The starting design was an 82-residue minibinder, modelled with its second helix lying across a lipocalin-like protein from Winogradskyella wandonensis.

Target sequence: MKFRFLVFLLLSQFSFSQNQLNKTLVGDWQYVGTYDLSNNKIDDKLYNNRKITSRIISYKSDSTYISETKYVRKKSKKYYGRWEFSKDSLKLLQATNLKKSKYRNYPFKKMVIKGEKFTRFFEYHIITLTKYRLVLFDDFHKHKLVYNKVN

Starting binder sequence: GKYVPHSMKITVSAKNAKKFAKLLEKLFKKLGIKKDDVKLEFKKNDDGDVDVTITYIYDEDKEDLEDIDFFIRAIIDDVEDS

Predicted complex (target, then binder):
């Protein structure tokens, strides 16, 4: 009896924490910079180059996201996808929609979600998630990605 | 076309390094990136894995660097999942 009650309480606290994380993440986030593990700013041409004027990720409450990159002299580029937290809430998982990708038929594993093709979930470790700041560690690049909440 | 270099370093397991290199060369071929414009350097690291430095020249007017990077990531995730 008491052990089952304790387990229910722990699970209940975990569920409230996941709900609060969801509410904190939902919204628009402006890319600020890429940093190494010693917090030195990196000239990351993937996310910060002279052609890019802004980079915003919008996480939606329906577990979708839109990433938009705006450029000095060309049309903005958008990526669409889905997100979720890992079961332990330590990672942010992102899968990109392949519907408009010229590589949608490339031979790598894909997921199908609601009839649409996506990449597998890429994992980003959550270093910081507050109502003002998002810091993700990208193990693939070994870099920290820093975002500020857009108001 | 404006051709620019890009270099990145990733880690792959030793058992999958050859498979990764083969798939990566197929990706660059599909992108129209010439074999002479790609350099792969393999070095065994302290953990017994392989660090791969990938250097390539791409046409930034035709290709988006983020797309290329994205598919390299998809290939390594696929290879390491097997």
């Amino acid at each position: 009896m008491k052990f089952r009650f304790l387990v229910f309480l722990l699970l209940s606290q975990f569920s409230f924490s996941q709900n609060q994380l969801n509410k904190t993440l939902v919204g628009d986030w402006q890319y600020v910079g890429t940093y190494d593990l010693s917090n030195n700013k990196i000239d990351d041409k993937l996310y910060n180059n002279r052609k890019i004027t802004s980079r915003i990720i919008s996480y939606k409450s329906d577990s979708t996201y839109i990433s938009e990159t705006k450029y000095v002299r060309k049309k903005s580029k958008k990526y669409y996808g889905r997100w979720e937290f890992s079961k332990d809430s330590l990672k942010l998982l992102q899968a990109t929609n392949l519907k408009k990708s010229k590589y949608r038929n490339y031979p790598f594993k894909k997921m199908v979600i609601k009839g649409e093709k996506f990449t597998r979930f890429f994992e980003y470790h959550i270093i910081t998630l507050t109502k003002y700041r998002l810091v993700l560690f990208d193990d693939f690049h070994k870099h920290k990605l820093v975002y500020n909440k857009v108001n | 076309g404006k051709y620019v270099p890009h270099s990145m370093k990733i880690t792959v397991s030793a058992k999958n390094a050859k498979k990764f290199a083969k798939l990566l060369e197929k990706l660059f071929k599909k992108l129209g990136i010439k074999k002479d414009d790609v350099k792969l350097e393999f070095k065994k690291n302290d953990d017994g894995d392989v660090d791969v430095t990938i250097t390539y020249i791409y046409d930034e007017d035709k290709e988006d660097l983020e797309d290329i990077d994205f598919f390299i990531r998809a290939i390594i995730d696929d290879v390491e999942d097997s």

That helix brought F70 and F71 against hydrophobic target side chains, while its charged residues formed salt bridges around them. The binder's first strand reached target F140, and its first helix met target Y103 and Y106. All structures and outcomes here came from computer prediction, not from an assay. Each round made one or more replacements in the running best, the leading design at that point.

## Round 1: D78W

Binder D78, on the second helix, rested against target F108 and K109. As a result of D78W, much of the predicted affinity was lost. The variant could not be placed reliably on the target. A bulky indole may not have fitted where a small acid had sat beside a lysine.

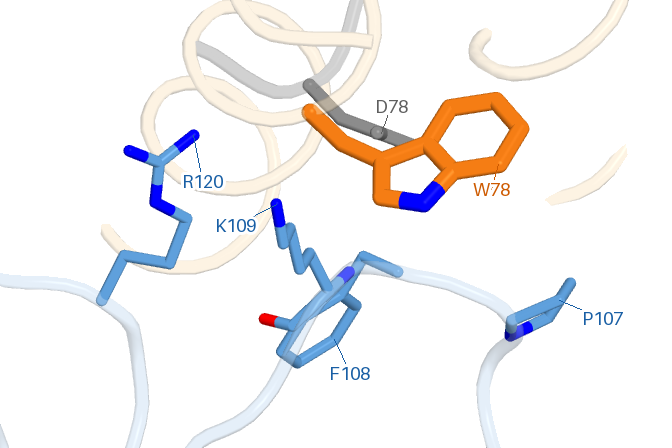
D78W is shown near target F108, K109 and R120, with the old side chain gray, the new one orange and target residues blue. In every panel, a dashed line is a polar contact in that particular model; a bond that most other predictions lack is treated as absent in the text.

## Round 2: A74N

Binder A74, midway along the same helix, touched target F108. The modelled grip of the A74N variant loosened. Asparagine reached both target F108 and F122, but binder R73 lost its hydrogen bond to target Y124. A polar amide was probably a poor match for a space between aromatic rings.

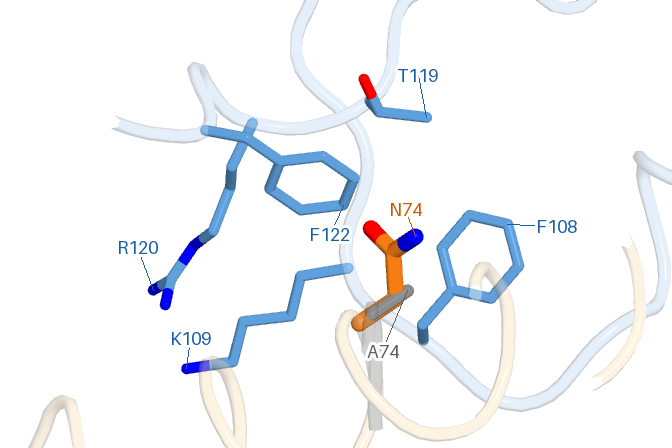
A74N is shown with target F108, T119 and F122.

## Round 3: E66D

Binder E66, early in the second helix, paired with target R55 and leaned on target Y79. E66D seemed to diminish predicted affinity. Aspartate kept the salt bridge and hydrogen-bonded to target Y71, but left Y79, while binder L65 and D69 parted from target L46. Keeping the charge apparently did not make up for the shorter reach.

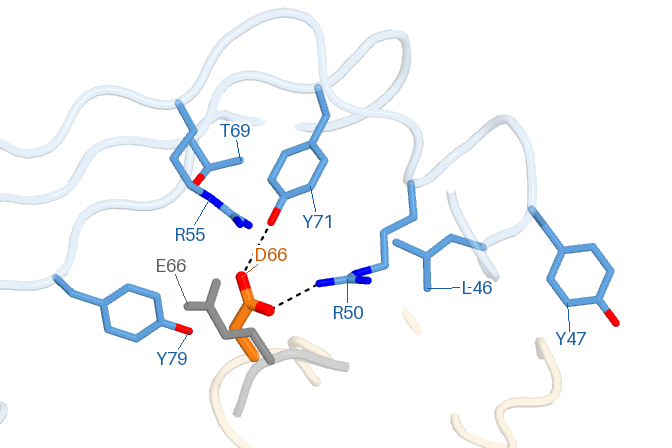
E66D is shown with target R55, Y71 and Y79.

## Round 4: D77Q

Binder D77, late in the second helix, touched target F122 and shared a backbone hydrogen bond with target R120. The short version of the prediction for D77Q was better binding, and it became the running best. Glutamine kept both contacts, lay along R120 and hydrogen-bonded to the backbone of target F121. Binder D78 also gained a salt bridge to R120, although binder R73 lost some hydrogen bonds. A longer, uncharged side chain probably suited this partly aromatic surface.

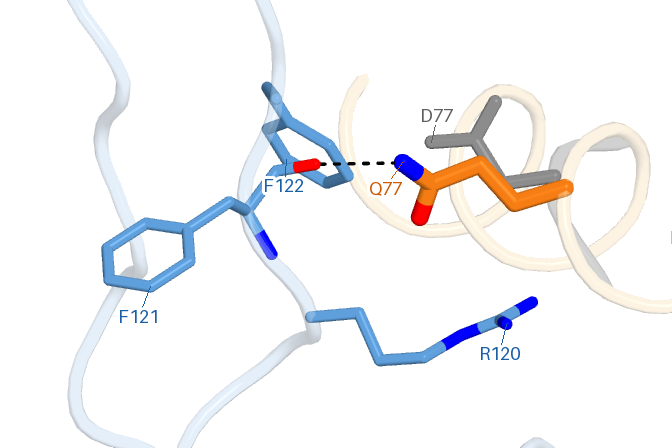
D77Q is shown with target R120, F121 and F122.

## Round 5: F70I

Binder F70, on the second helix, sat against target Y79, T96 and F122. Relative to the running best, F70I was predicted to bind better, and it was carried forward with D77Q. Isoleucine touched the same residues, so the contacts did not explain the gain. Perhaps a smaller hydrophobic group let the helix settle more comfortably.

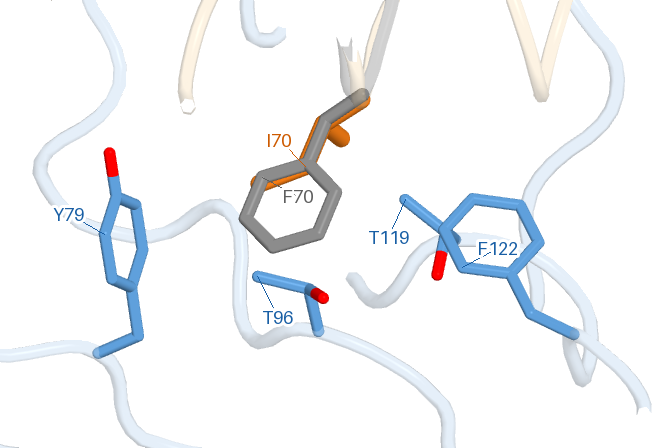
F70I is shown with target Y79, T96 and F122.

## Round 6: I72Q

Binder I72, also on the second helix, contacted target F140. If tested, I72Q was expected to come out far behind the running best. Glutamine only grazed F140, and binder L23 and L27 lost their backbone hydrogen bonds to target Y106. These distant changes suggested that isoleucine had also helped hold the binder's own helices in position.

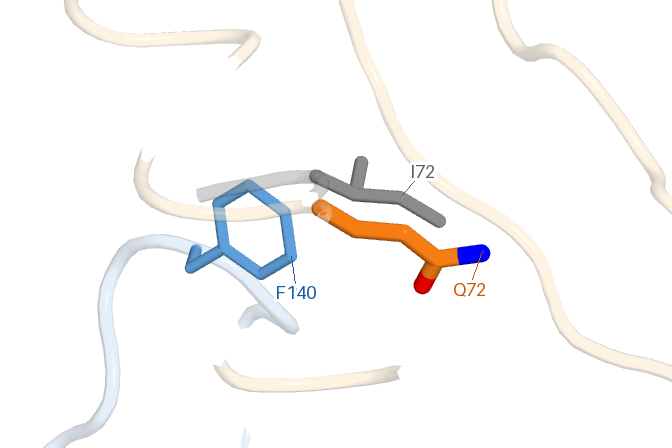
I72Q is shown with target F140.

## Round 7: I10V/Y56F/E66Q

Binder I10, on the first strand, touched target F140; Y56, on the third, had no lasting target partner; and E66 met target R55 and Y79. As a result of I10V/Y56F/E66Q, predicted affinity was neither gained nor lost, and the set was not kept. V10 only brushed the target and F56 stayed clear of it. Q66 hydrogen-bonded to R55 and still lay against Y79. Together with E66D, this hinted that length mattered more than charge at position 66, though the other replacements could have masked an effect.

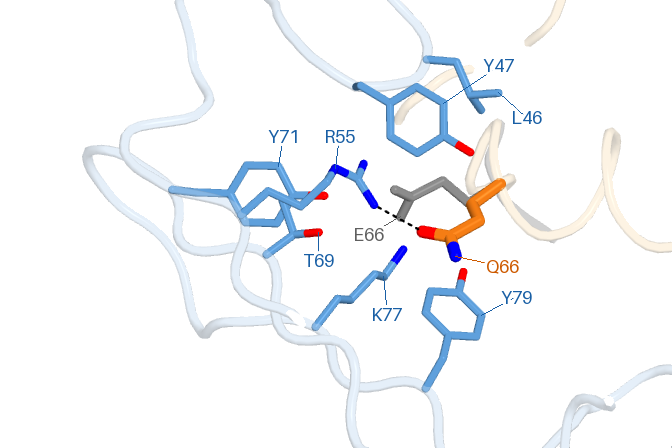
E66Q is shown with target R55, Y71 and Y79.

## Round 8: K62F

Binder K62, in the loop before the second helix, made glancing contact with target K102. The predicted grip of the K62F variant loosened. Phenylalanine settled against K102, while binder I72 lost target F140. The added contact was no guarantee of improvement, possibly because this charged loop was a poor setting for a hydrophobic ring.

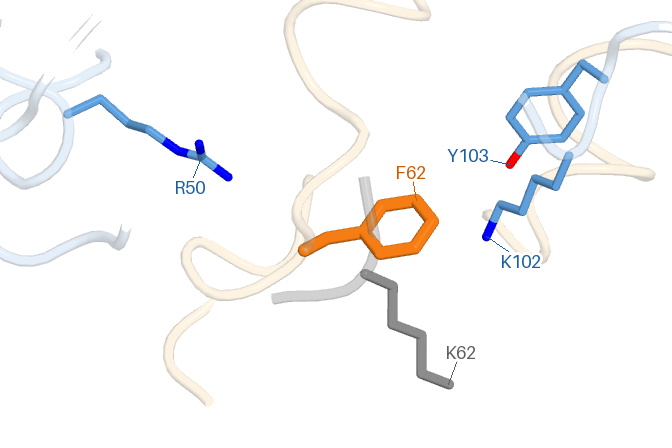
K62F is shown with target R50, K102 and Y103.

## Round 9: I10V

Binder I10, which lay against target F140, was now replaced alone. I10V seemed to leave predicted affinity intact and was not adopted. Valine still reached F140, suggesting that isoleucine's extra carbon contributed little.

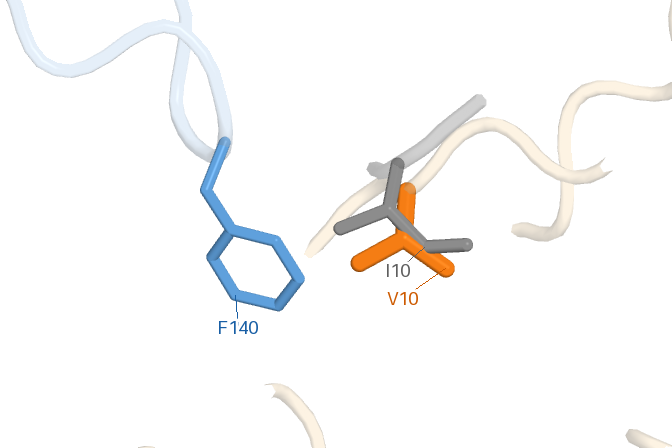
I10V is shown with target F140.

## Round 10: V4E/I75L/I76Y

Binder V4, on the first strand, had no regular target contact. On the second helix, I75 touched target Y106 and I76 touched target F140. The short version for V4E/I75L/I76Y was likely better binding in the model, and all three joined the running best. E4 remained off the interface, while L75 and Y76 kept their predecessors' partners. Binder R73 regained a hydrogen bond to the backbone of target E123, and binder D64 traded a salt bridge with target K77 for a hydrogen bond to target Y79. The helix may have seated better, but no single replacement could be credited.

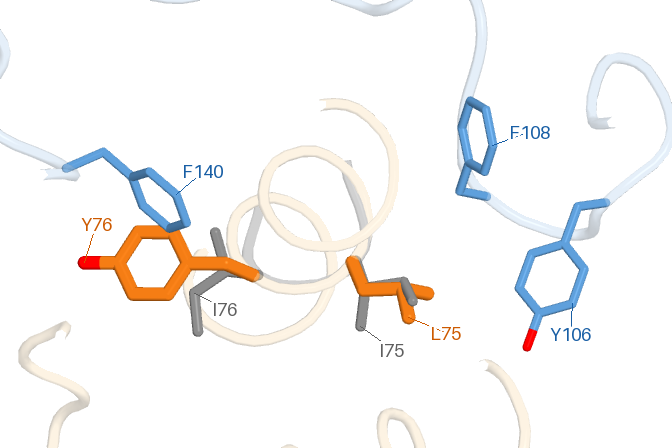
I75L and I76Y are shown with target Y106, F108 and F140.

## Round 11: L23A/E60D/E63M

Binder L23, on the first helix, skimmed target Y106. In the binder's loop, E60 paired with target K51, and E63 paired with target K102 and hydrogen-bonded to target Y103. Relative to the running best, L23A/E60D/E63M was predicted to bind worse. A23 still skimmed Y106, but D60 and M63 lost those polar links and only brushed the target around R50. The missing salt bridges were a plausible cause, although a loss of internal packing from L23A could not be excluded.

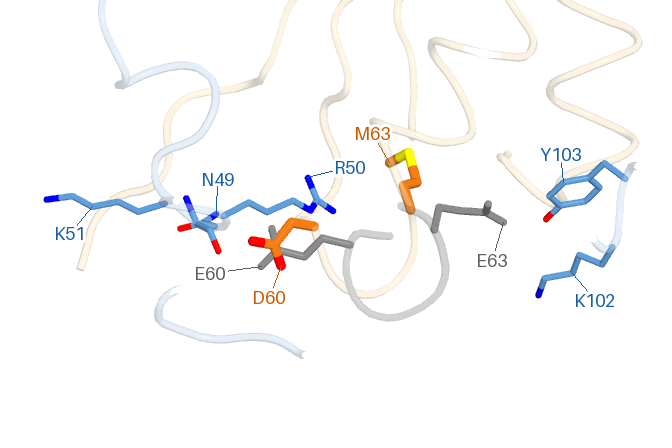
E60D and E63M are shown with target R50, K51, K102 and Y103.

## Round 12: Q77M

Binder Q77 lay against target R120 and F122, with hydrogen bonds involving R120 and the backbone of target F121. If tested, Q77M was expected to finish level with the running best, so glutamine stayed. Methionine kept everything except the F121 bond. The earlier gain over aspartate therefore probably came from length or loss of charge more than from that bond.

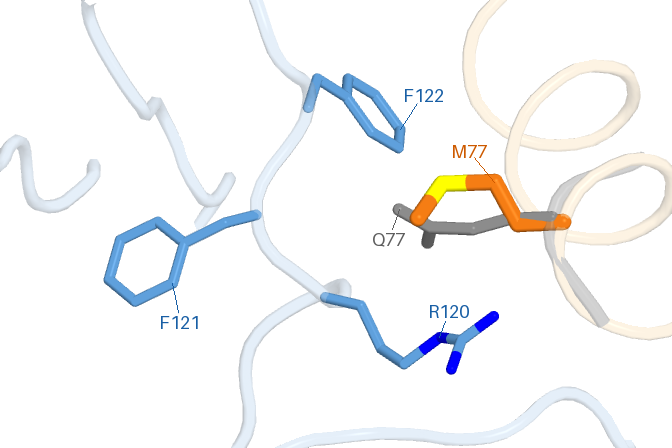
Q77M is shown with target R120, F121 and F122.

## Round 13: Y76M

Binder Y76 rested on target F140. As a result of Y76M, computed affinity neither rose nor fell, and tyrosine was retained. Methionine also covered F140, although binder R73 lost hydrogen bonds to target E123 and Y124. An aromatic ring did not appear necessary at position 76.

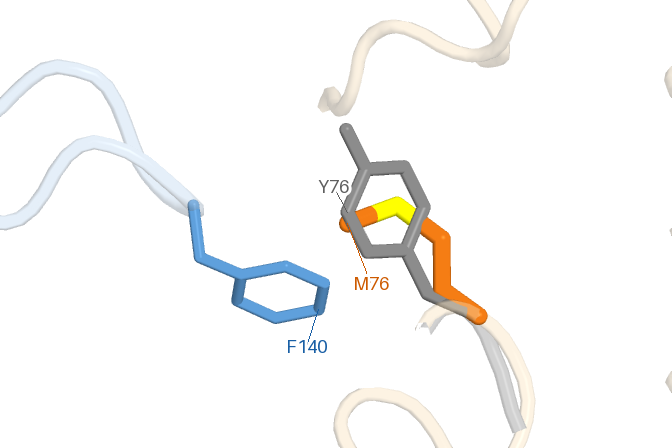
Y76M is shown with target F140.

## Round 14: P5I/E63Y/F71L

Binder P5, on the first strand, grazed target K45, and E63 engaged target K102 and Y103. Binder F71, on the second helix, nestled among target L98, Y103 and F108. The modelled grip of the P5I/E63Y/F71L variant loosened. I5 reached target R50, but Y63 found no stable partner, L71 no longer reached L98, and binder E60 lost its salt bridge to target K51. Weaker charge pairing or a less well filled pocket could each have contributed.

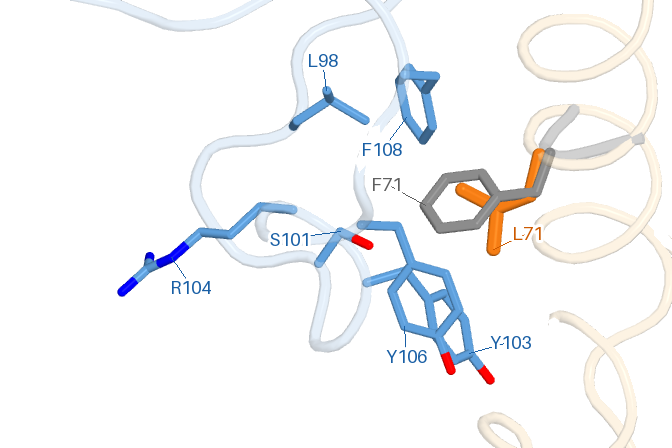
F71L is shown with target L98, Y103 and F108.

## Round 15: F71W

Binder F71, still among target L98, Y103 and F108, was next replaced by itself. F71W seemed to leave predicted affinity unchanged, so phenylalanine remained. Tryptophan kept Y103 and F108 and exchanged L98 for target Y106. The site apparently accepted a larger ring without rewarding it.

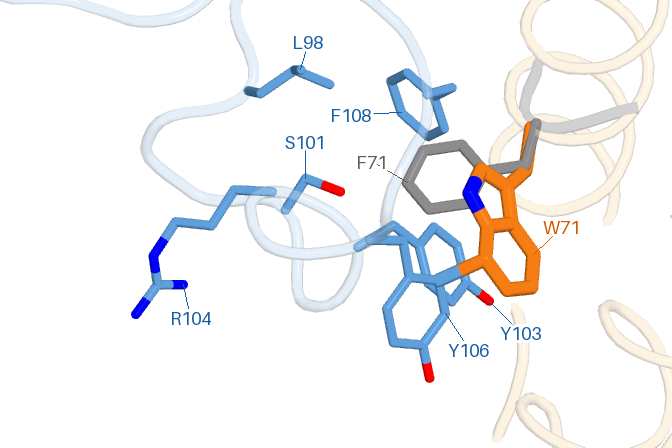
F71W is shown with target L98, Y103, Y106 and F108.

## Round 16: K9E/L31N/D78L

Binder K9, on the first strand, brushed target F140, and L31, on the first helix, touched target Y103. Binder D78 lay against target F108 and K109, hydrogen-bonded to the K109 backbone and paired with target R120. The short version of the prediction for K9E/L31N/D78L was much worse binding. E9 still brushed F140 and N31 added a hydrogen bond to Y103, but L78 lost all of the aspartate's contacts and only grazed target P107. Given the D78W result, position 78 was the leading suspect, though this round did not isolate it.

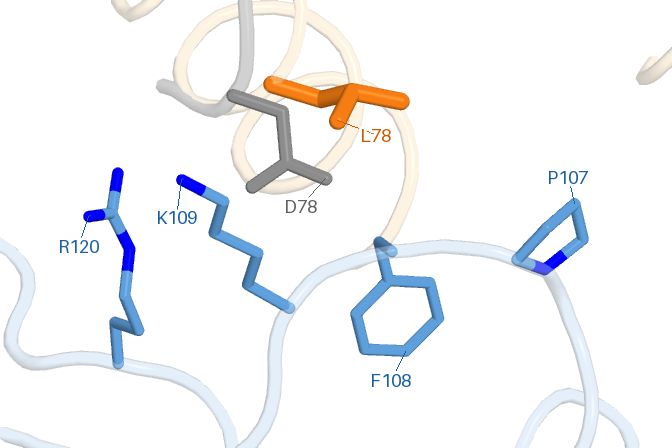
D78L is shown with target P107, F108, K109 and R120.

## Round 17: R73L

Binder R73, in the middle of the second helix, lay against target F122 and F140, hydrogen-bonded to target Y124 and the E123 backbone, and paired with target D138. Relative to the running best, R73L was predicted to bind far worse. No dependable bound arrangement emerged. Leucine could offer hydrophobic contact, but presumably lacked the reach and charged tip needed for the polar partners.

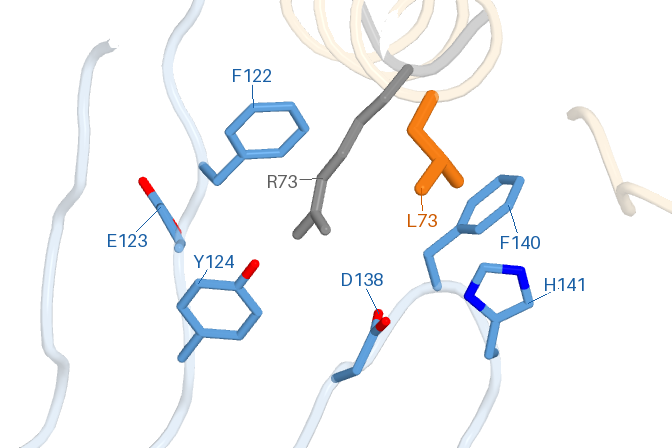
R73L is shown with target F122, E123, Y124, D138 and F140.

## Round 18: D67E

Binder D67, early in the second helix, formed a salt bridge with target K77 and both touched and hydrogen-bonded to target Y79. If tested, D67E was expected to tie with the running best, and it was not kept. Glutamate lost K77 but stayed against Y79, touched target Y103 and hydrogen-bonded to target S101. The new contacts may have offset those given up.

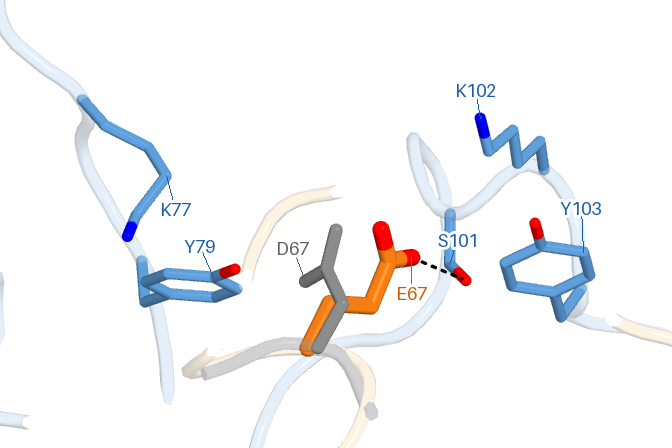
D67E is shown with target K77, Y79, S101 and Y103.

## The final design and what the target wants

The best design overall came from round 10 and carried V4E/F70I/I75L/I76Y/D77Q. It was predicted to bind far better than the starting design, with a confidently modelled interface.

Final binder sequence: GKYEPHSMKITVSAKNAKKFAKLLEKLFKKLGIKKDDVKLEFKKNDDGDVDVTITYIYDEDKEDLEDIDIFIRALYQDVEDS

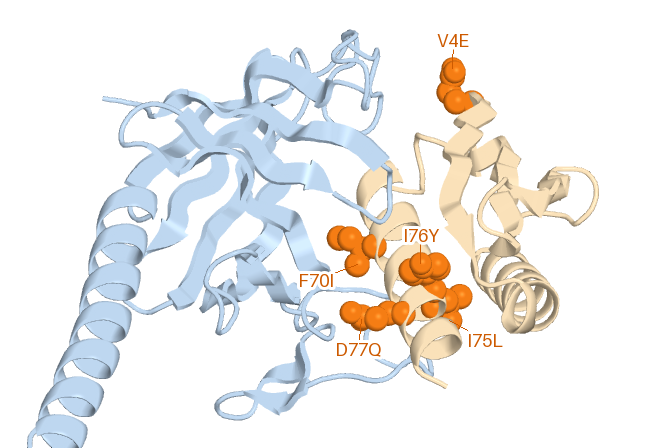
The whole final complex is shown with the target pale blue, the binder pale orange and side chains that differ from the start as orange spheres.

The predictions favored a binder whose second helix combined hydrophobic contacts with well-placed charges. The clearest requirements were binder R73, reaching target D138 across an aromatic surface, and binder D78, beside target K109 and R120. Every variant that put a hydrophobic residue at either position fared far worse in the model, as did the one with glutamine in place of binder I72.

Elsewhere on the helix, the predictions favored isoleucine over phenylalanine at 70, phenylalanine or tryptophan at 71, and a small nonpolar residue at 74 against target F108. Position 77 preferred a long, uncharged side chain along target R120 and F122. Tyrosine and methionine served equally at 76, as did either acid at 67, while 66 seemed to need enough length to reach both target R55 and Y79.

In the preceding loop, the predictions favored keeping binder E60 and E63 opposite target K51 and K102, though that evidence came only from combined replacements. The changes to avoid were removing the helix's key charges, putting polar amides at 72 or 74, shortening the side chain at 66 and placing phenylalanine at 62.